# Side-chain choices in a nanobody against a YdhG-like domain

The target is a YdhG-like domain-containing protein: MTPTALPPITDPIGDYIAAQSVDMQPRLYEVYQAIASVLPDATEKMSYGIPTFWQGRNLIHFAAFTRHIGIYPGSKAIEAFNDRLTEYKTSKGTIQIPNDKPLPLGLIKELAQWSKEHNAR

The binder starts as this nanobody: EVQLVESGGGLVQPGGSLTLSCAASGSISDYDVLAWYRQAPGKKRELVAGILLGPDLYYADSVKGRFTISRDNAKNSVYLQMNSLRAEDTAVYYCAVFGDDPDNKDHWGQGTLVTVSS

Folding the sequences together gives this model.
């Protein structure tokens, strides 16, 4: 017998989301669900105080900030998606999704999948 | 390769204050995370405070309202202002910077001891 699915209250990413402002929680959960849907084999944990998907190395993080959600797929993913990220503020390994813009859930899934295919161990 | 050197630790009474400094040998502006961790005897190393992406700051619940992280890019330095210190804050404090790409190395300082005792 394998254990059945544990209650979500022990999920570190779920706890992180619950601690954020009520206004942001649905939006963060959408980001979580999008990433989780394409990374079924990754370990969900906290790194640097923020939600992380890990499979041999960190694949992607996300976090809530006052005016944006940060998505952290790593610098190679940012380079590979450069022409699709022109409307967002980016840095070496990060993308900022302003809180007043629609969530690009399809793009987020593609970034997560890309990181899995190129960085997972 | 960036080297990190912490200073400012020492013995302080409960309720007192200390400022920890972390001097980097090179630029810290390219790193995704600048952080202070601590490790008390017999405990796991824990994140205390972090600077994520410019003005966005993280604090552990145990230090919120008492500790302030900051940086000075011109001096390649990270600081931790610790106020209202308690015995439970006794630990070795480590400065760290993280690049989260597979090609970036994390860098850790050697640590500075903070002892809060009557």
């Amino acid at each position: 017998m394998t254990p059945t699915a544990l209650p979500p209250i022990t999920d570190p990413i779920g706890d992180y989301i619950a601690a954020q402002s009520v206004d942001m929680q649905p939006r963060l959960y959408e980001v979580y669900q999008a990433i989780a849907s394409v990374l079924p084999d990754a370990t969900e944990k906290m790194s640097y105080g923020i939600p992380t998907f890990w499979q041999g190395r960190n694949l992607i993080h996300f976090a809530a900030f006052t005016r944006h959600i940060g998505i952290y797929p790593g610098s190679k993913a940012i380079e590979a998606f450069n022409d699709r990220l022109t409307e967002y503020k980016t840095s070496k390994g990060t993308i900022q999704i302003p809180n007043d813009k629609p969530l690009p859930l399809g793009l987020i899934k593609e970034l997560a999948q890309w990181s899995k295919e190129h960085n997972a161990r | 390769e960036v080297q990190l050197v912490e200073s400012g630790g020492g013995l302080v009474q409960p309720g007192g204050s200390l400022t920890l400094s972390c001097a980097a040998s090179g630029s810290i502006s390219d790193y995704d995370v600048l952080a202070w961790y601590r490790q008390a005897p017999g405990k796991k190393r824990e994140l205390v405070a972090g600077i994520l992406l410019g003005p966005d700051l993280y604090y552990a619940d145990s230090v919120k309202g008492r500790f302030t992280i900051s940086r000075d890019n011109a001096k390649n330095s990270v600081y931790l202002q610790m106020n209202s210190l308690r015995a439970e804050d006794t630990a070795v404090y480590y400065c760290a910077v993280f690049g989260d790409d597979p090609d970036n190395k994390d860098h850790w300082g050697q640590g500075t001891l903070v002892t809060v005792s009557s």

The target site offers aromatic and hydrophobic side chains (Tyr48, Ile50, Phe65, Tyr72) among polar ones (Arg57, Asn58, His61, His68, Ser91, Thr94, Gln96). Numbering is sequential along each chain and follows no antibody scheme. All structures and outcomes here are computed, not measured. Each mutant alters the binder and is compared with the working design, the best so far.

1. Tyr58 to Val changes a CDR2 residue that only grazes target Gly49. In simulations of the complex, this mutant is predicted to bind more favorably than the starting design. Val58 packs against target Phe65, suggesting that a compact hydrophobic group fits better beside that ring. The substitution is kept.

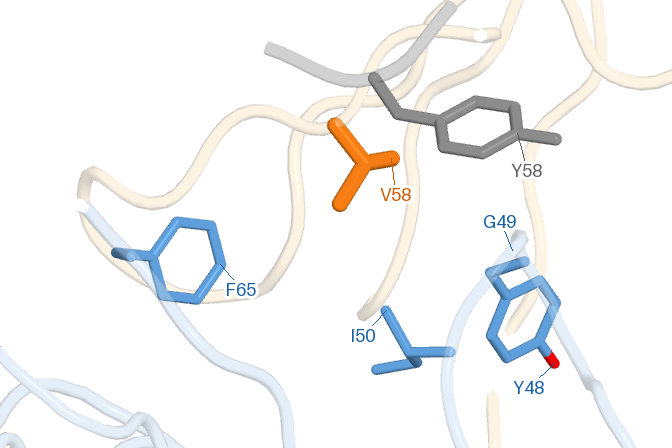
Tyr58 to Val, with the old side chain gray, the new one orange, and target Tyr48, Gly49, Ile50 and Phe65 blue. In every panel, a dashed line is a polar contact in that particular model; the text counts only contacts that most of the models share.

2. Asp56 to Tyr and Leu57 to Val come together in CDR2. Asp56 lies against target Phe65 and Tyr72 and hydrogen-bonds to His68, Tyr72 and Gln96, while Leu57 brushes Phe65. With both substitutions, binding is expected to fall sharply. No reliable pose emerges, so new contacts cannot be read. Losing the aspartate's hydrogen bonds is a plausible cause, though neither substitution is isolated.

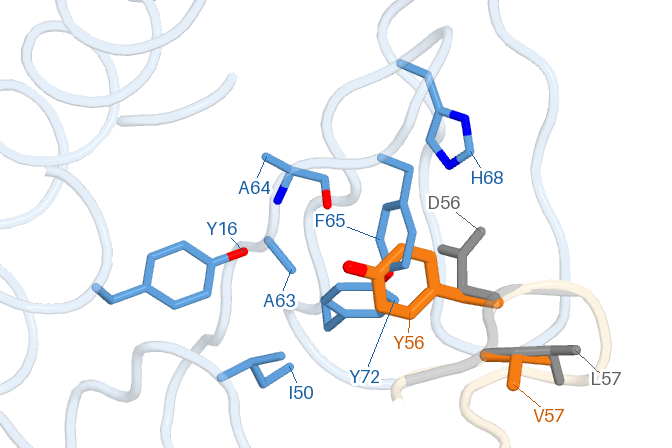
Asp56 to Tyr and Leu57 to Val, laid onto the earlier pose, with target Phe65, His68 and Tyr72.

3. Leu53 to Phe alters a CDR2 residue that contacts target Lys92 and Gly93 and makes a backbone hydrogen bond to Thr94. Against the target, this mutant is predicted to perform far better. Phe53 reaches target Tyr48, His61 and Tyr72, keeps the Gly93 and Thr94 contacts, and adds a backbone bond to Ser91. Its flat ring probably suits this aromatic cluster. Binder Pro55 also gains contact with target Thr94, and binder Asp100 a bond to His61. Phe53 is carried forward.

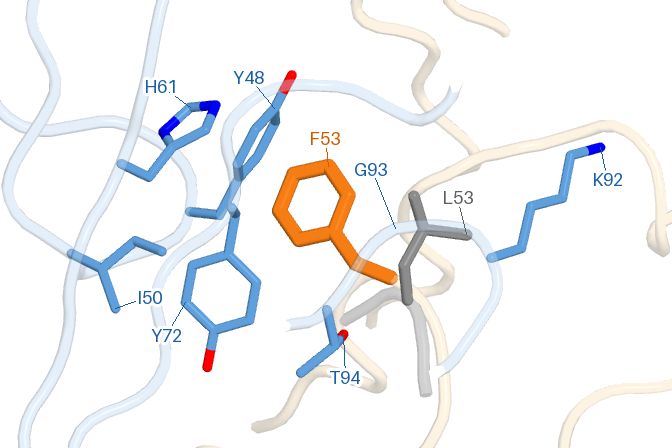
Leu53 to Phe, with target Tyr48, His61, Tyr72, Gly93 and Thr94.

4. Phe98 to Val changes a CDR3 residue resting on target Tyr48. From what the model says, this likely diminishes binding. Val98 still touches Tyr48, but binder Asp100 loses its hydrogen bonds to target Tyr48 and Asn58, and new salt bridges to target Lys92 and Arg57 do not compensate. The ring may help position CDR3, and it stays.

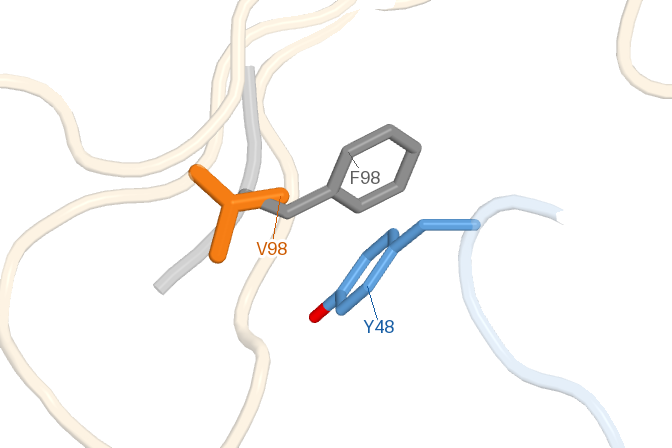
Phe98 to Val, with target Tyr48.

5. Leu52 to Arg and Phe98 to Leu replace residues that contact target Ile50 and Tyr48, respectively. In their presence, modelled binding appears greatly diminished. The binder adopts a different pose, with Arg52 bonding to the backbone of target Gly49 and touching Ile50 and Phe65, and Leu98 meeting target Tyr48, His61 and Tyr72. A charge beside hydrophobic surface, the missing ring, or both could be responsible.

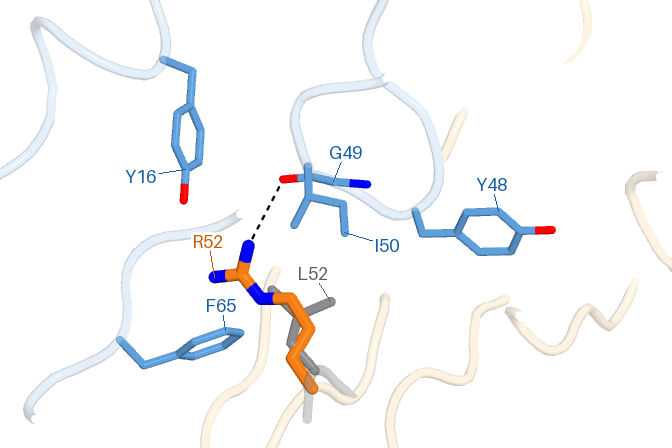
Leu52 to Arg, with the old binder laid onto the new pose, beside target Gly49, Ile50 and Phe65.

6. Leu52 to Tyr changes the CDR2 contact with target Ile50 on its own. This form is predicted to grip the target about as tightly as the working design. Tyr52 retains Ile50, leans on target Tyr48 and hydrogen-bonds to its backbone. The position seems to have room for a ring, but added contacts need not bring a gain. Leu52 stays.

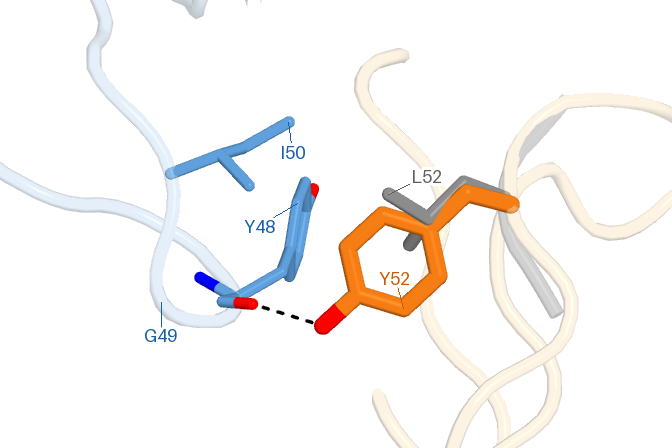
Leu52 to Tyr, with target Tyr48, Gly49 and Ile50.

7. Leu57 to Lys and Gly99 to Arg alter residues that skim target Phe65 and Tyr48, respectively. In simulations, this mutant is predicted to bind more favorably. Lys57 still only skims Phe65, Arg99 has no steady partner, and binder Asp100 gains packing against target Tyr48. These contacts do not clearly explain the gain, and neither substitution can be credited alone. Both join the working design.

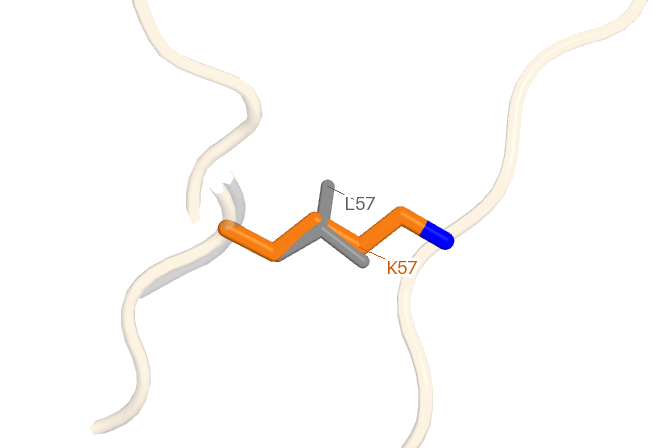
Leu57 to Lys, with no target residue close enough to draw.

8. Asp101 to Leu changes a CDR3 residue with no lasting target contact. Once it is made, binding is expected to stay about level. Leu101 settles against target Arg57 and Asn119, polar residues that probably offer a hydrophobic side chain little reward. Asp101 is retained.

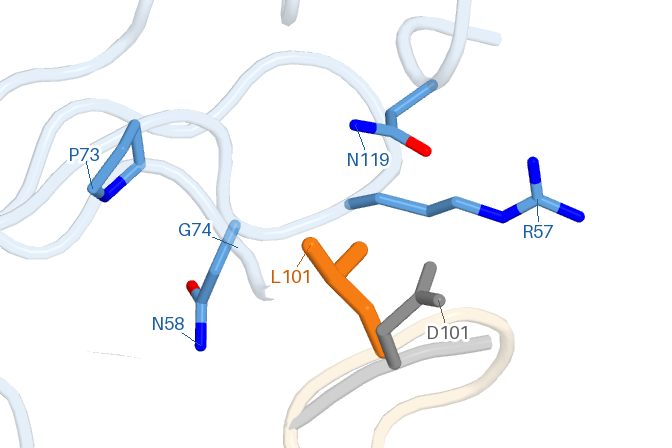
Asp101 to Leu, with target Arg57, Asn58 and Asn119.

9. Leu52 to Ile accompanies Gly54 to Tyr. Leu52 rests on target Ile50, while Gly54 lightly touches target Ser91 and Thr94. The mutant is predicted to perform on par with the working design. Ile52 adds contact with target Tyr72, and Tyr54 makes backbone bonds to Ser91 and Thr94, but binder Phe53 loses its Ser91 bond and Gly93 contact. Gains and losses may cancel, and neither substitution is kept.

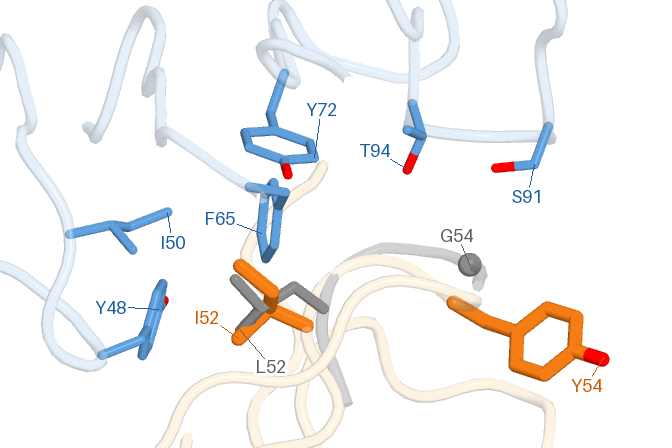
Leu52 to Ile and Gly54 to Tyr, with target Ile50, Tyr72, Ser91 and Thr94.

10. Asn104 to Pro replaces a CDR3 residue in marginal contact with target Arg57 and Asn58. According to the model, this likely has little effect on binding. Pro104 lies against Arg57, apparently too peripheral a contact to matter, and is not adopted.

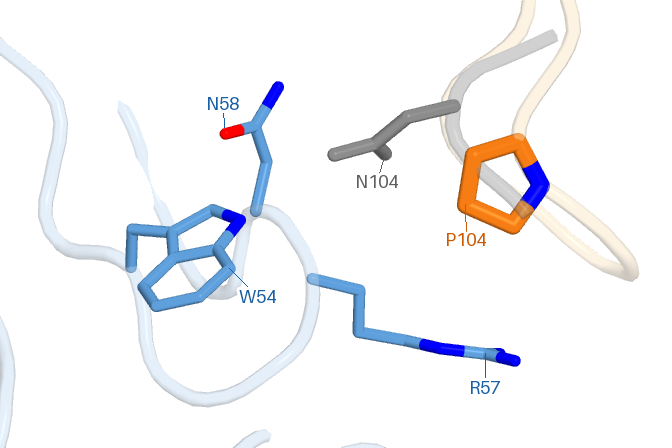
Asn104 to Pro, with target Trp54, Arg57 and Asn58.

11. Asp56 to Glu is paired with Asp100 to Ile. Asp56 hydrogen-bonds to target His68, Tyr72 and Gln96, and Asp100 to target Tyr48, Asn58 and His61. With both substitutions present, computed binding appears much weaker. The pose shifts and both sets of bonds vanish, leaving Glu56 against Phe65 and Ile100 against Tyr48, His61 and Tyr72. Binder Phe53 also loses Tyr48 and His61. Glutamate may be too long, and isoleucine, whose side chain cannot hydrogen-bond, may crowd Phe53, but their effects cannot be separated.

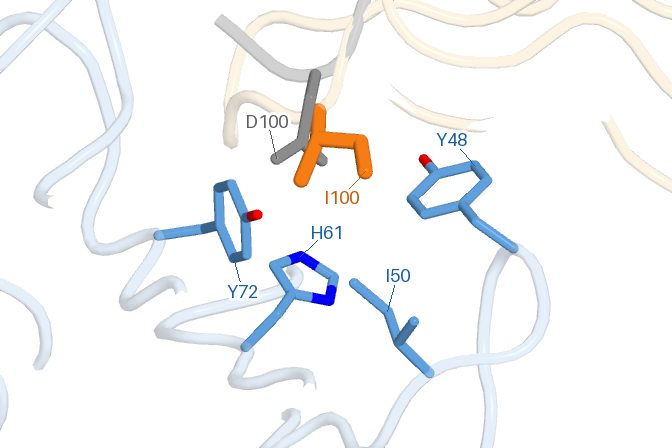
Asp100 to Ile, with the old binder laid onto the new pose, beside target Tyr48, His61 and Tyr72.

12. Leu52 to Phe and Phe53 to Asn change the contacts with target Ile50 and the aromatic cluster, respectively. This form is predicted to grip far less tightly. Asn53 keeps the backbone bonds and touches target Lys92 but leaves the cluster, while Phe52 meets target Tyr48, Ile50 and Tyr72. A ring at binder position 52 apparently cannot stand in for one at 53, although the substitutions are not separated here.

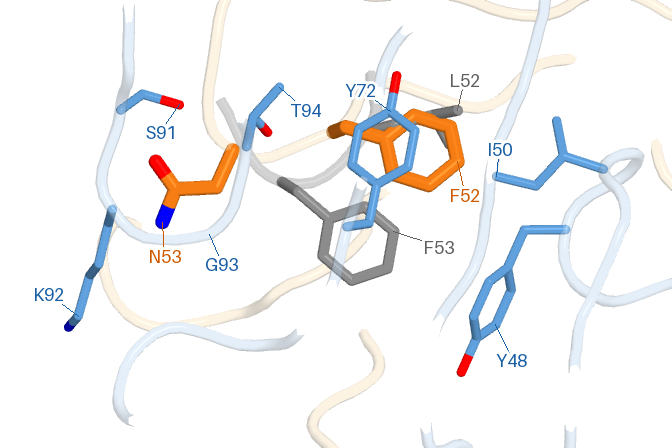
Leu52 to Phe and Phe53 to Asn, with target Tyr48, Ile50, Tyr72 and Lys92.

13. Phe53 to Ile changes only the residue nestled against target Tyr48, His61 and Tyr72. In simulations, this mutant is predicted to bind far less favorably. Ile53 contacts target Lys92 and Gly93 and misses the cluster. Binder Pro55 loses target Thr94, and binder Asp56 its bond to Gln96. Hydrophobicity alone seems insufficient without the ring's shape and reach, so Phe53 stays.

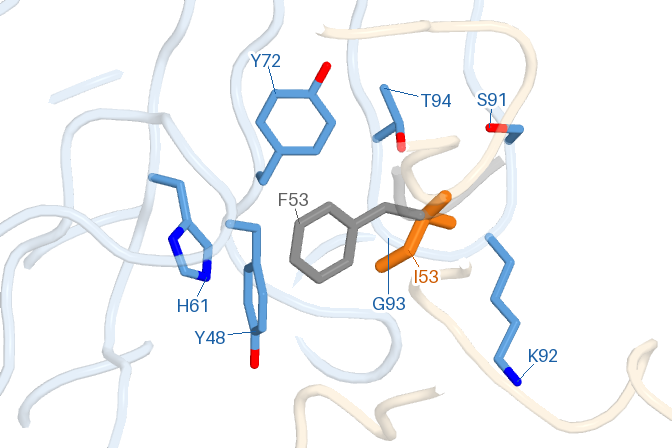
Phe53 to Ile, with target Tyr48, His61, Tyr72, Lys92 and Gly93.

14. Asn104 to Ile revisits the residue grazing target Arg57 and Asn58. With this substitution, binding is expected to hold roughly steady. Ile104 finds no stable partner, which fits a position that contributes little. The working design is unchanged.

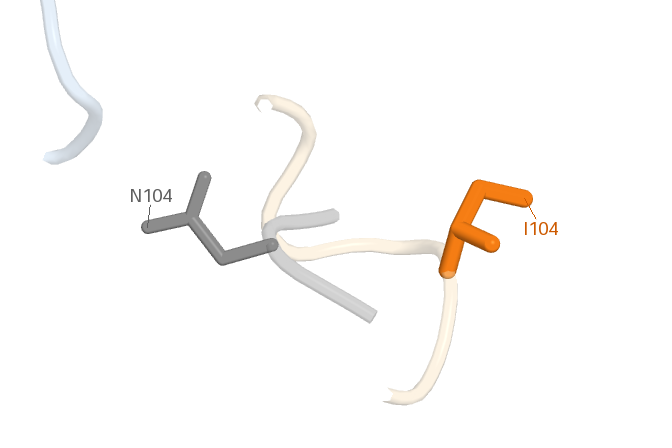
Asn104 to Ile, with the old binder laid onto the new pose and no target residue close enough to draw.

15. Phe53 to Leu and Lys57 to Leu restore two starting residues, one at the target's aromatic cluster and one at the edge of its Phe65. The mutant is predicted to perform far worse. Leu53 keeps target Tyr72, Gly93 and the backbone bonds but loses Tyr48 and His61, while Leu57 remains marginal. The earlier single substitutions at position 53 point to the missing ring as the main cause.

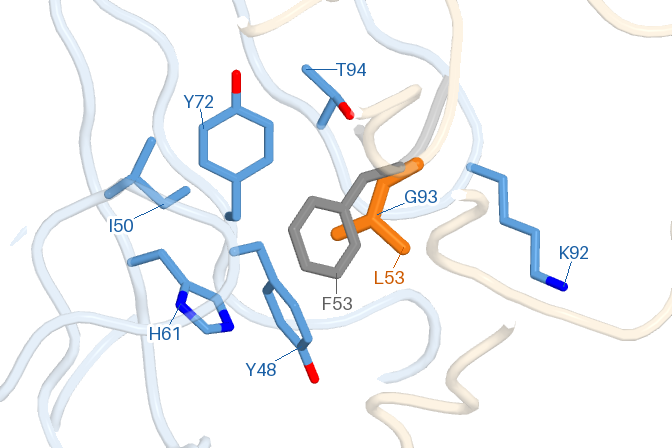
Phe53 to Leu, with target Tyr48, His61, Tyr72 and Gly93.

16. Val33 to Trp changes a CDR1 residue sitting against target Tyr48. The model indicates that this likely reduces binding. Trp33 still meets Tyr48, but binder Phe53, Pro55 and Val58 lose contact with target Tyr48, Thr94 and Phe65, respectively. The bulky indole probably nudges CDR2 out of place. Val33 stays.

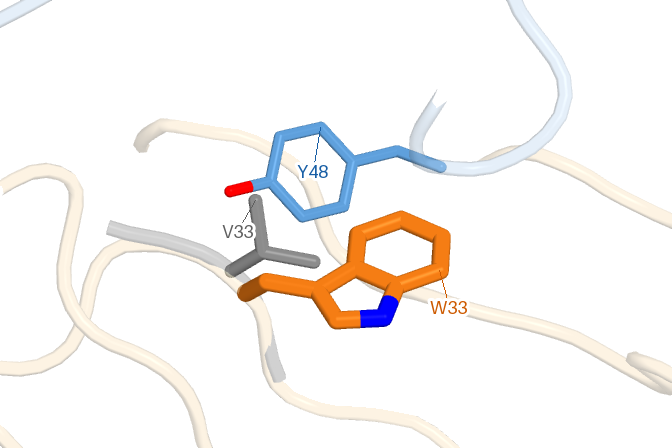
Val33 to Trp, with target Tyr48.

The best design overall is mutant 7, which carries Leu53 to Phe, Leu57 to Lys, Tyr58 to Val and Gly99 to Arg. Its interface is confidently modelled, and it is predicted to bind far better than the start.

Its sequence is: EVQLVESGGGLVQPGGSLTLSCAASGSISDYDVLAWYRQAPGKKRELVAGILFGPDKVYADSVKGRFTISRDNAKNSVYLQMNSLRAEDTAVYYCAVFRDDPDNKDHWGQGTLVTVSS

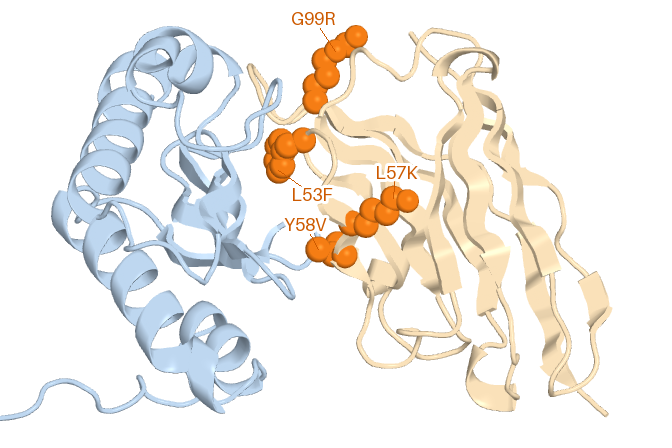
The final complex, with the target pale blue, the binder pale orange, and side chains that differ from the start as orange spheres.

Against this target, the predictions favor phenylalanine at binder position 53, set among target Tyr48, His61 and Tyr72. Around it, they favor compact valines at 33 and 58, against target Tyr48 and Phe65, and phenylalanine at 98, also against Tyr48. Binder Asp56 and Asp100 supply the main side-chain hydrogen bonds, although the evidence for keeping them comes from paired substitutions. Binder Lys57 and Arg99 are favored together, for unclear reasons. Position 52, beside target Ile50, accepts leucine, tyrosine and probably isoleucine, while 101 and 104 tolerate the changes tried. The predictions argue against losing the rings at 53 or 98, adding bulk at 33 and, less certainly, replacing Asp56 or Asp100 or putting arginine at 52.